Side-chain changes in a minibinder against Exosporium protein C

The target is Exosporium protein C from Bacillales, possibly a single domain of it: MSNISKIIKSSGILNNFNFQAFLVDVEVANLDPDDDRKALVKIFSWNNNIPTLLPVLSFNGPNLTEGNGGAITIKESTTCSFVAFTTGVFAYEVRVTLFNTSENVVVTSQGIELSGNNVVGQTVLDKDFKTVDLD

The starting binder is a 63-residue minibinder: MSLKVELVILLINFFVRKNEGFFEGKEDMVEKALKVLEKAAKILDMTDEEIEEVKEYIEKEYG

This is the structural model for those sequences.
């Protein structure tokens, strides 16, 4: 069996020292008009300079998906949301794995404060994710 | 109100706002919000009292 092609994108480590963000919302949009895409979203606490995996809730629109913590198939022309609680997390990283192809996939991450507003300075646009080689 | 209750209310309000227009009526919206509460309660290790407090919020706000 050949290895599955994948691209791993990292937000870098975002500062939450003021604990402003209580949620992080990651949107993985499949803009391809025809084909599915497959994504795995991991969100890490970097408290004490050590990465610890946070639990992730994943959504396909109004539906909670069965693949919590695992790879999710994202249908053509749609987005999936991935959310983690960041209470007590003073530094975090969003890591998105895109399998087979990343064509027409756009990733955005937003820190959300308790009021429901976006945290200024905790938005990561697709262009600001860095492709990393972890194998 | 405990922080865990506040967090799940935040998540549910975020969830409902993002999906406004995609629910099949109020009953569907409440049902799906309760499923979100179930998963979040496990993640946060919420007490039965905390879970009930969020259920009351969901029914009052969205029911």
């Amino acid at each position: 069996m050949s290895n599955i092609s994948k691209i791993i994108k990292s937000s870098g480590i975002l500062n939450n020292f003021n604990f402003q963000a209580f949620l992080v919302d990651v949107e993985v949009a499949n803009l391809d008009p025809d084909d599915d895409r497959k994504a795995l979203v991991k969100i890490f606490s970097w408290n004490n300079n050590i990465p610890t995996l946070l639990p992730v809730l994943s959504f396909n629109g109004p539906n909670l998906t069965e693949g919590n913590g695992g790879a999710i198939t994202i249908k053509e022309s749609t987005t999936c949301s991935f959310v983690a609680f960041t209470t007590g997390v003073f530094a975090y990283e969003v890591r998105v794995t895109l399998f087979n192809t990343s064509e027409n996939v756009v990733v955005t991450s937003q820190g959300i404060e308790l009021s429901g507003n976006n945290v200024v300075g905790q938005t990561v646009l697709d262009k600001d994710f860095k492709t990393v080689d972890l194998d | 109100m405990s922080l865990k209750v506040e967090l799940v209310i935040l998540l549910i309000n975020f969830f409902v706002r993002k999906n406004e227009g995609f629910f099949e009526g109020k009953e569907d919206m409440v049902e799906k919000a309760l499923k979100v509460l179930e998963k979040a309660a496990k993640i946060l290790d919420m007490t039965d009292e905390e879970i009930e407090e969020v259920k009351e919020y969901i029914e009052k706000e969205y029911g």

The target site spans strands bearing Phe22, Leu23, Asp25, Glu27, Leu57, Phe59, Ser81, Val83, Phe85 and Ile112, and loops bearing Pro55, Gly61, Pro62, Leu64, Thr87 and Leu114. The binder meets it with two helices and their connecting loop. All structures and binding outcomes here are computed predictions, not assay results.

Substitutions are always in the binder. Each design is compared with the parent sequence, the best so far, which changes only when a design ranks better.

We begin with L7K and N19F in the first helix. Leu7 lies against target Phe22, Phe85 and Thr87, while Asn19 touches target Gly61 and Pro62 and hydrogen-bonds to the Gly61 backbone. The design ranks about the same. Lys7 leaves target Phe22 but hydrogen-bonds to Thr87, and Phe19 exchanges its hydrogen bond for contact with target Phe59. Gains and losses may cancel.

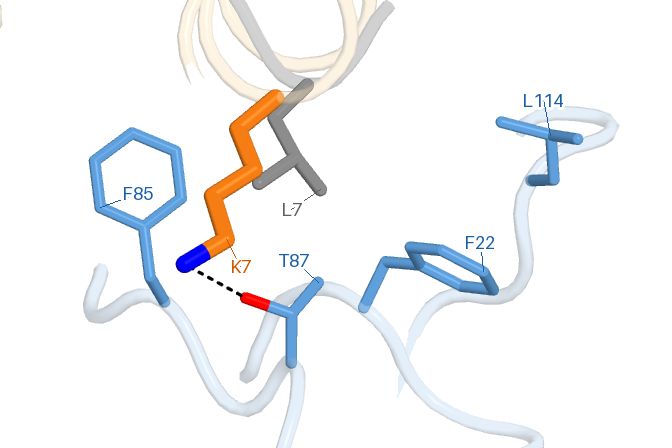
L7K near target Phe22, Phe85 and Thr87, with the old side chain gray, the new one orange and target residues blue. In every panel, a dashed line is a polar contact in that particular model; the discussion ignores those that don't recur across predictions.

L3R and N19D change Leu3, which rests on target Phe22, and the hydrogen-bonding Asn19. The pair is predicted to weaken binding. Arg3 still reaches target Phe22, but Asp19 only grazes Gly61, and binder Phe23 and Lys32 leave target Pro62. Aspartate lacks asparagine's hydrogen-bond donor and brings a charge, which may loosen this end.

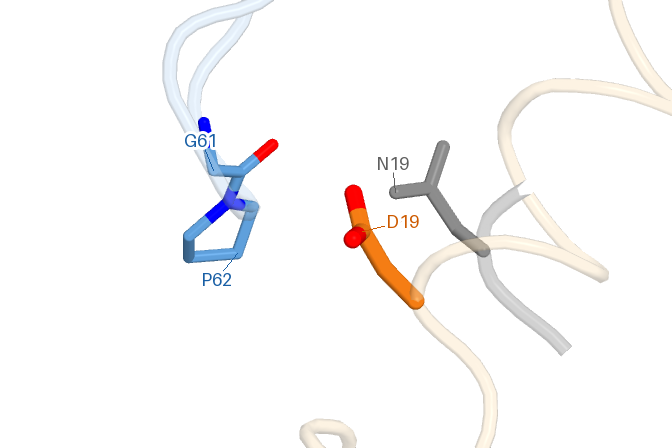
N19D beside target Gly61 and Pro62.

Next come F15L and N19A. Phe15, in the first helix, covers target Phe59 and Pro62, close to Asn19's contact with Gly61. This design ranks worse. Leu15 retains only Phe59, and Ala19 hardly reaches the target loop. Both smaller side chains probably leave Pro62 less well covered.

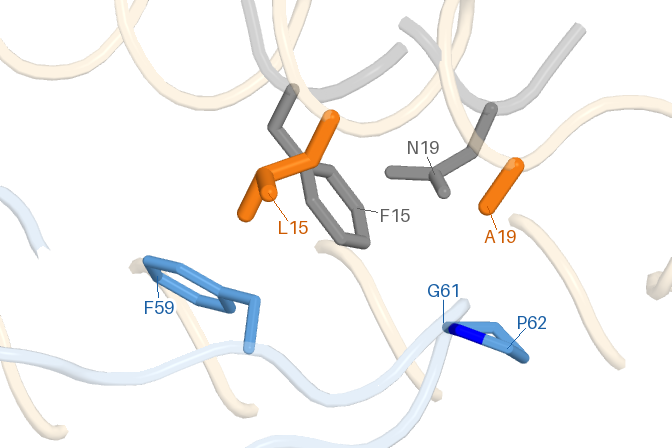
F15L and N19A with target Phe59, Gly61 and Pro62.

L11D and N19Y replace first-helix Leu11, which contacts target Phe85, and Asn19 at the Gly61 loop. The combination is predicted to be harmful. Tyr19 preserves the backbone hydrogen bond and adds target Phe59, so suspicion falls on Asp11, which puts a charge against the nonpolar Phe85 ring.

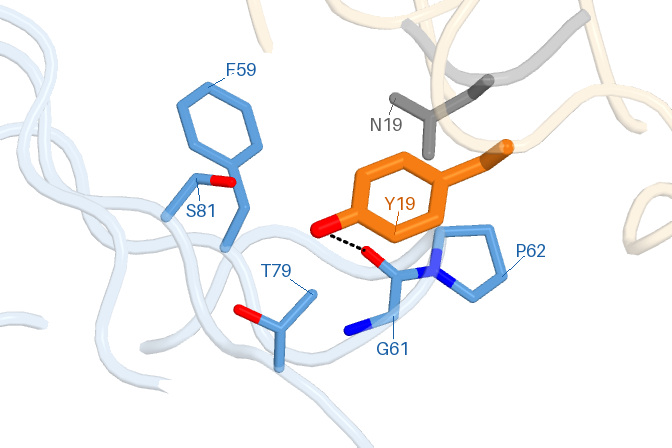
N19Y near target Phe59, Gly61 and Pro62.

N19F returns with A40L. Asn19 meets target Gly61 and Pro62, and Ala40, in the second helix, sits against target Phe85. The design ranks far worse. Leu40 contacts target Leu64 instead, while binder Phe19, Phe23 and Lys32 all lose Pro62. Since N19F was tolerated earlier, the likelier cause is a leucine too bulky for alanine's space.

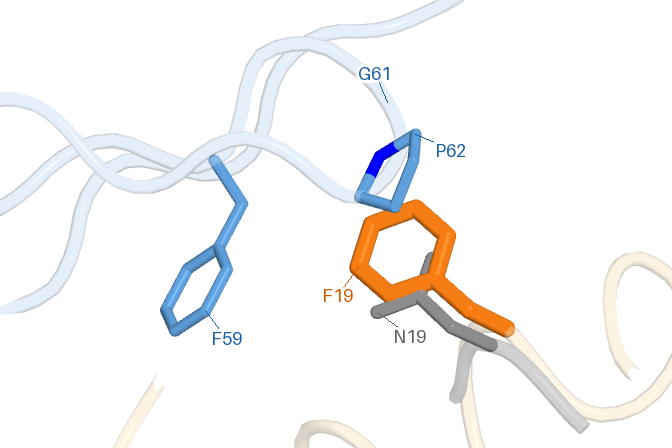
N19F with target Phe59, Gly61 and Pro62.

K32Q and A40N alter the second helix, where Lys32 touches target Pro62 and Ala40 touches target Phe85. Predicted binding weakens greatly. Gln32 scarcely meets Pro62. Asn40 stays on Phe85, but binder Ile43 loses both that ring and target Leu57, suggesting that a larger, polar residue disturbs this hydrophobic patch.

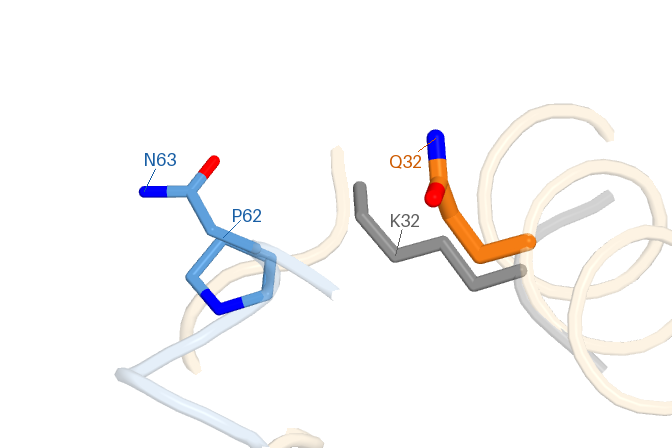
K32Q beside target Pro62 and Asn63.

L10I and I43V are conservative substitutions, one per helix. Leu10 contacts target Leu23 and Leu114, and Ile43 spans target Pro55, Leu57 and Phe85. The result ranks worse. Ile10 loses Leu23 and Val43 loses Leu57, so shape and reach appear to matter even among hydrophobic residues.

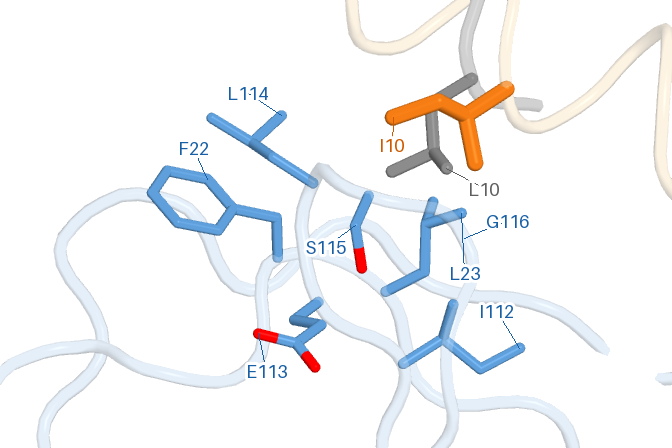
L10I near target Leu23, Ile112 and Leu114.

L11W and L44M change Leu11 and second-helix Leu44, both resting on target Phe85. This design ranks far worse. Met44 keeps that contact and Trp11 spreads onto target Leu23, Leu57 and Val83, while binder Val36 loses target Phe59. The large ring may wedge the helices out of position, so more contacts need not mean a better fit.

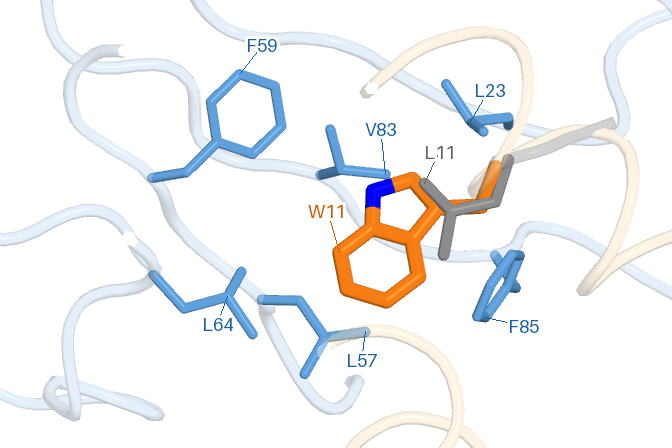
L11W among target Leu23, Leu57, Val83 and Phe85.

E6M and F22Q replace first-helix Glu6, which touches target Leu114, and the binder's loop residue Phe22, which touches target Pro62. Together they are predicted to strengthen binding, and both enter the parent sequence. Met6 only brushes Leu114 and Gln22 remains on Pro62, so the contacts do not explain the gain or show which substitution supplies it.

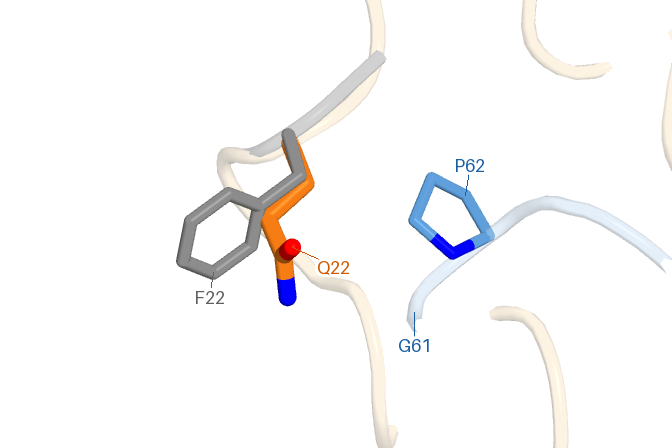
F22Q beside target Gly61 and Pro62.

On this parent sequence, Q22E and K39N change Gln22, against target Pro62, and second-helix Lys39, against target Leu57 and Leu64. The ranking is essentially unchanged. Glu22 keeps Pro62, and Asn39 keeps only Leu64. Neither position seems to demand a particular charge.

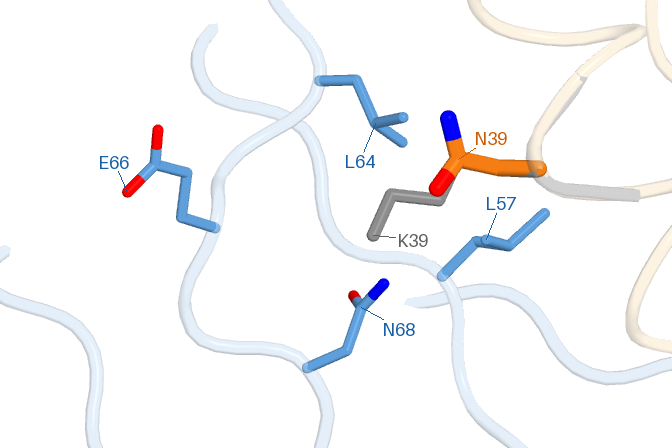
K39N near target Leu57, Leu64 and Glu66.

N19F is now paired with K39M. In the parent sequence, Asn19 touches target Gly61 and Pro62, and Lys39 lies along target Leu57 and Leu64. The pair is predicted to be harmless. Phe19 adds target Phe59 without evident benefit, and Met39 retains both leucines, plausibly standing in for lysine's hydrocarbon stem.

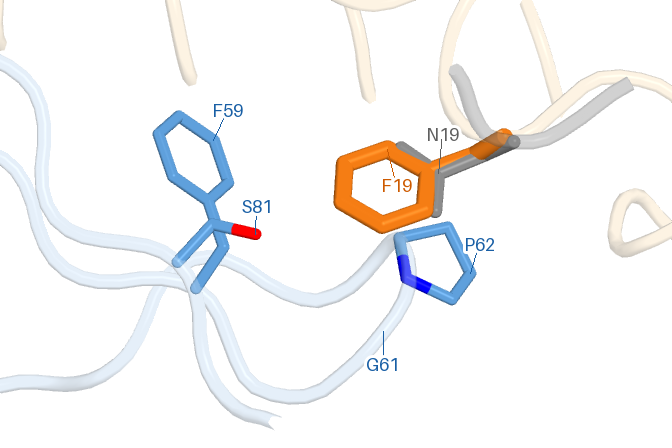
N19F against target Phe59, Gly61 and Pro62.

L11S and F14G shorten Leu11, on target Phe85, and first-helix Phe14, on target Asp25 and Ile112. The design ranks worse. Ser11 makes only glancing contact and Gly14 has no stable partner. Lost packing is the likely cost, and glycine may also destabilize the helix.

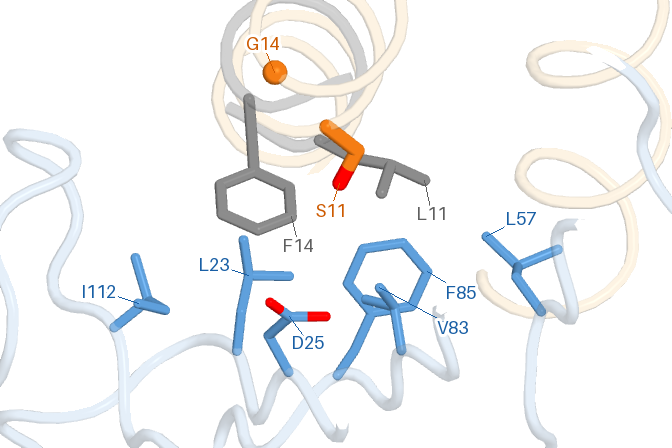
L11S and F14G with target Leu23, Asp25, Phe85 and Ile112.

L11I and K32L revisit Leu11 at target Phe85 and Lys32 at target Pro62. They are predicted to weaken binding. Both contacts survive and Ile11 adds target Leu23, but binder Phe14 leaves target Asp25 and Ile112. Isoleucine's branching near the backbone may shift the first helix, though Leu32 could also contribute.

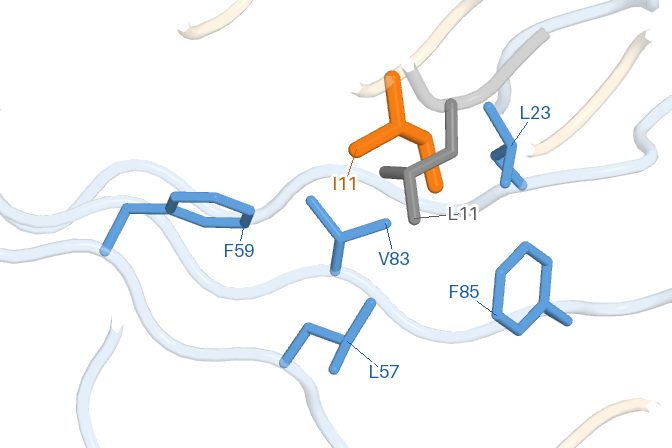
L11I near target Leu23, Val83 and Phe85.

L7M and F15A replace Leu7, which meets target Phe22, Phe85 and Thr87, and Phe15, which meets target Phe59 and Pro62. This combination ranks worse. Met7 keeps leucine's partners, whereas Ala15 loses Pro62, as Leu15 did. That suggests the aromatic ring is needed to span Phe59 and Pro62.

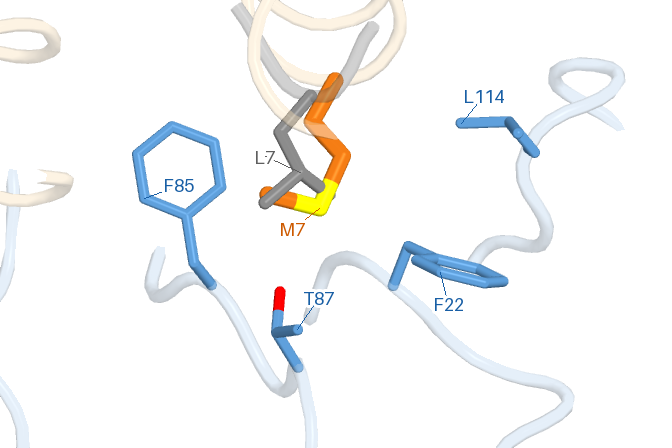
L7M with target Phe22, Phe85 and Thr87.

L7M also appears with A40M, changing Leu7 and Ala40, which share target Phe85. The predicted effect is harmful. Met7 loses target Phe22. Met40 reaches target Leu57 as well as Phe85, but binder Ile43 loses both, and Val36 leaves target Phe59. Again, a larger residue at 40 seems to displace its neighbors.

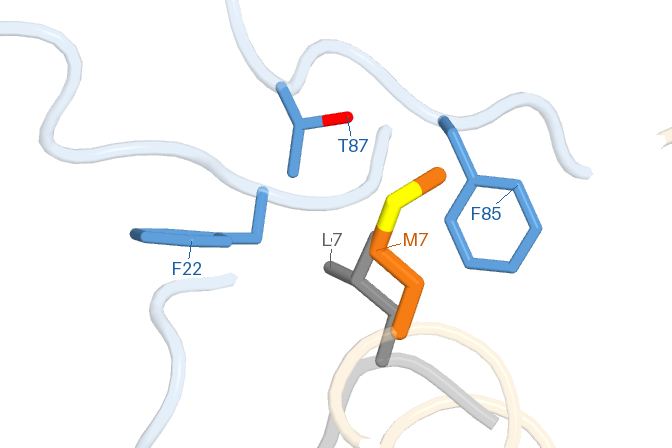
L7M beside target Phe22, Phe85 and Thr87.

L7V and F14W change Leu7, on target Phe22, Phe85 and Thr87, and Phe14, on target Asp25 and Ile112. The design ranks better, and both substitutions join the parent sequence. Val7 gives up Thr87, which binder Leu3 now touches. Trp14 keeps Asp25 and trades Ile112 for target Phe59, Ser81 and Val83. Its broader ring plausibly covers the strands better, although Val7's share is not separated.

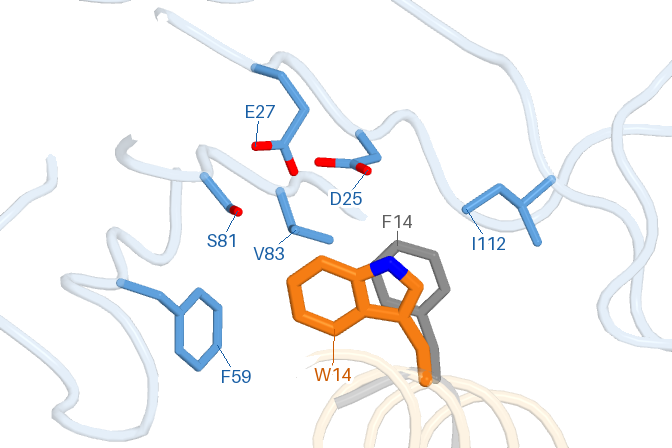
F14W among target Asp25, Phe59, Ser81, Val83 and Ile112.

F23W and K39L replace the binder's loop residue Phe23, on target Pro62, and Lys39, on target Leu57 and Leu64. Predicted binding stays about level. Both new residues keep those partners, while binder Gln22 leaves Pro62 and Lys32 hydrogen-bonds to target Asn63. Extra nonpolar surface here appears to add little.

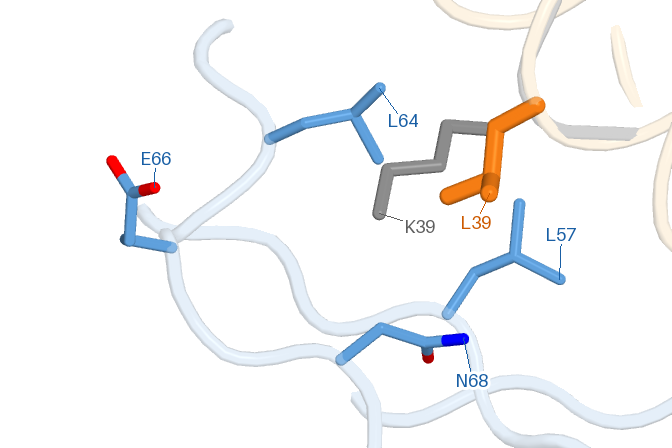
K39L near target Leu57 and Leu64.

L3I and K39R change Leu3, now touching target Phe22 and Thr87, and Lys39 beside target Leu57 and Leu64. The design ranks on a par with the parent sequence. Ile3 loses Thr87, while Arg39 keeps both leucines and hydrogen-bonds to the backbone of target Thr65. That bond may gain little because water can satisfy the same groups.

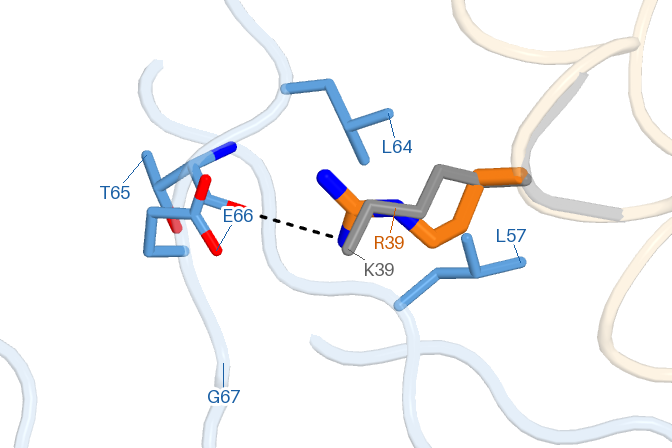
K39R with target Leu57, Leu64 and Thr65.

The best design overall carries E6M, L7V, F14W and F22Q. It ranks far better than the start, and its interface is predicted with confidence. Its sequence is: MSLKVMVVILLINWFVRKNEGQFEGKEDMVEKALKVLEKAAKILDMTDEEIEEVKEYIEKEYG

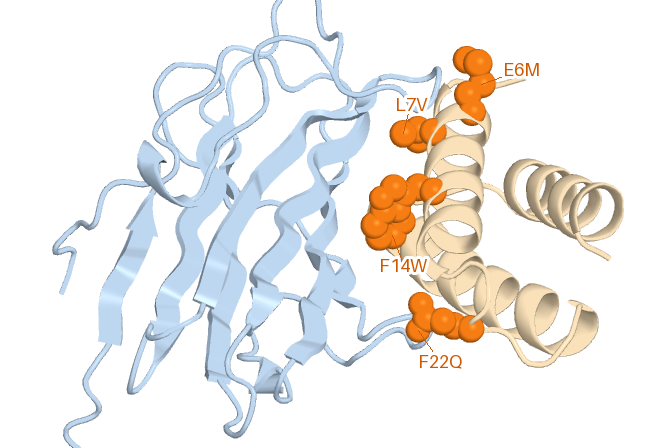
The final complex, with the target pale blue, the binder pale orange and side chains that differ from the start as orange spheres.

The predictions favor closely fitted hydrophobic packing around target Phe85, supplied by binder Val7, Val8, Leu11, Ala40, Ile43 and Leu44. They favor leucine at 11 and alanine at 40, since every design replacing either ranks worse, and they support keeping Leu10 against target Leu23 and Ile43 against target Leu57. They also favor aromatic rings in the first helix, with Trp14 over target Asp25, Phe59, Ser81 and Val83, and Phe15 across target Phe59 and Pro62.

Toward the edge, the modelled interface retains a salt bridge from binder Lys18 to target Glu27, with binder Asn19 and Lys32 at the target's Pro62 loop. Phenylalanine is tolerated at 19, and position 39 accepts varied chemistry. Met6 and Gln22 are favored as a pair, for reasons the contacts leave unclear. Because substitutions came in pairs, these single-position lessons are inferences. The predictions argue against added bulk or polarity at 11 and 40, against shrinking the rings at 14 and 15, and against aspartate or alanine at 19.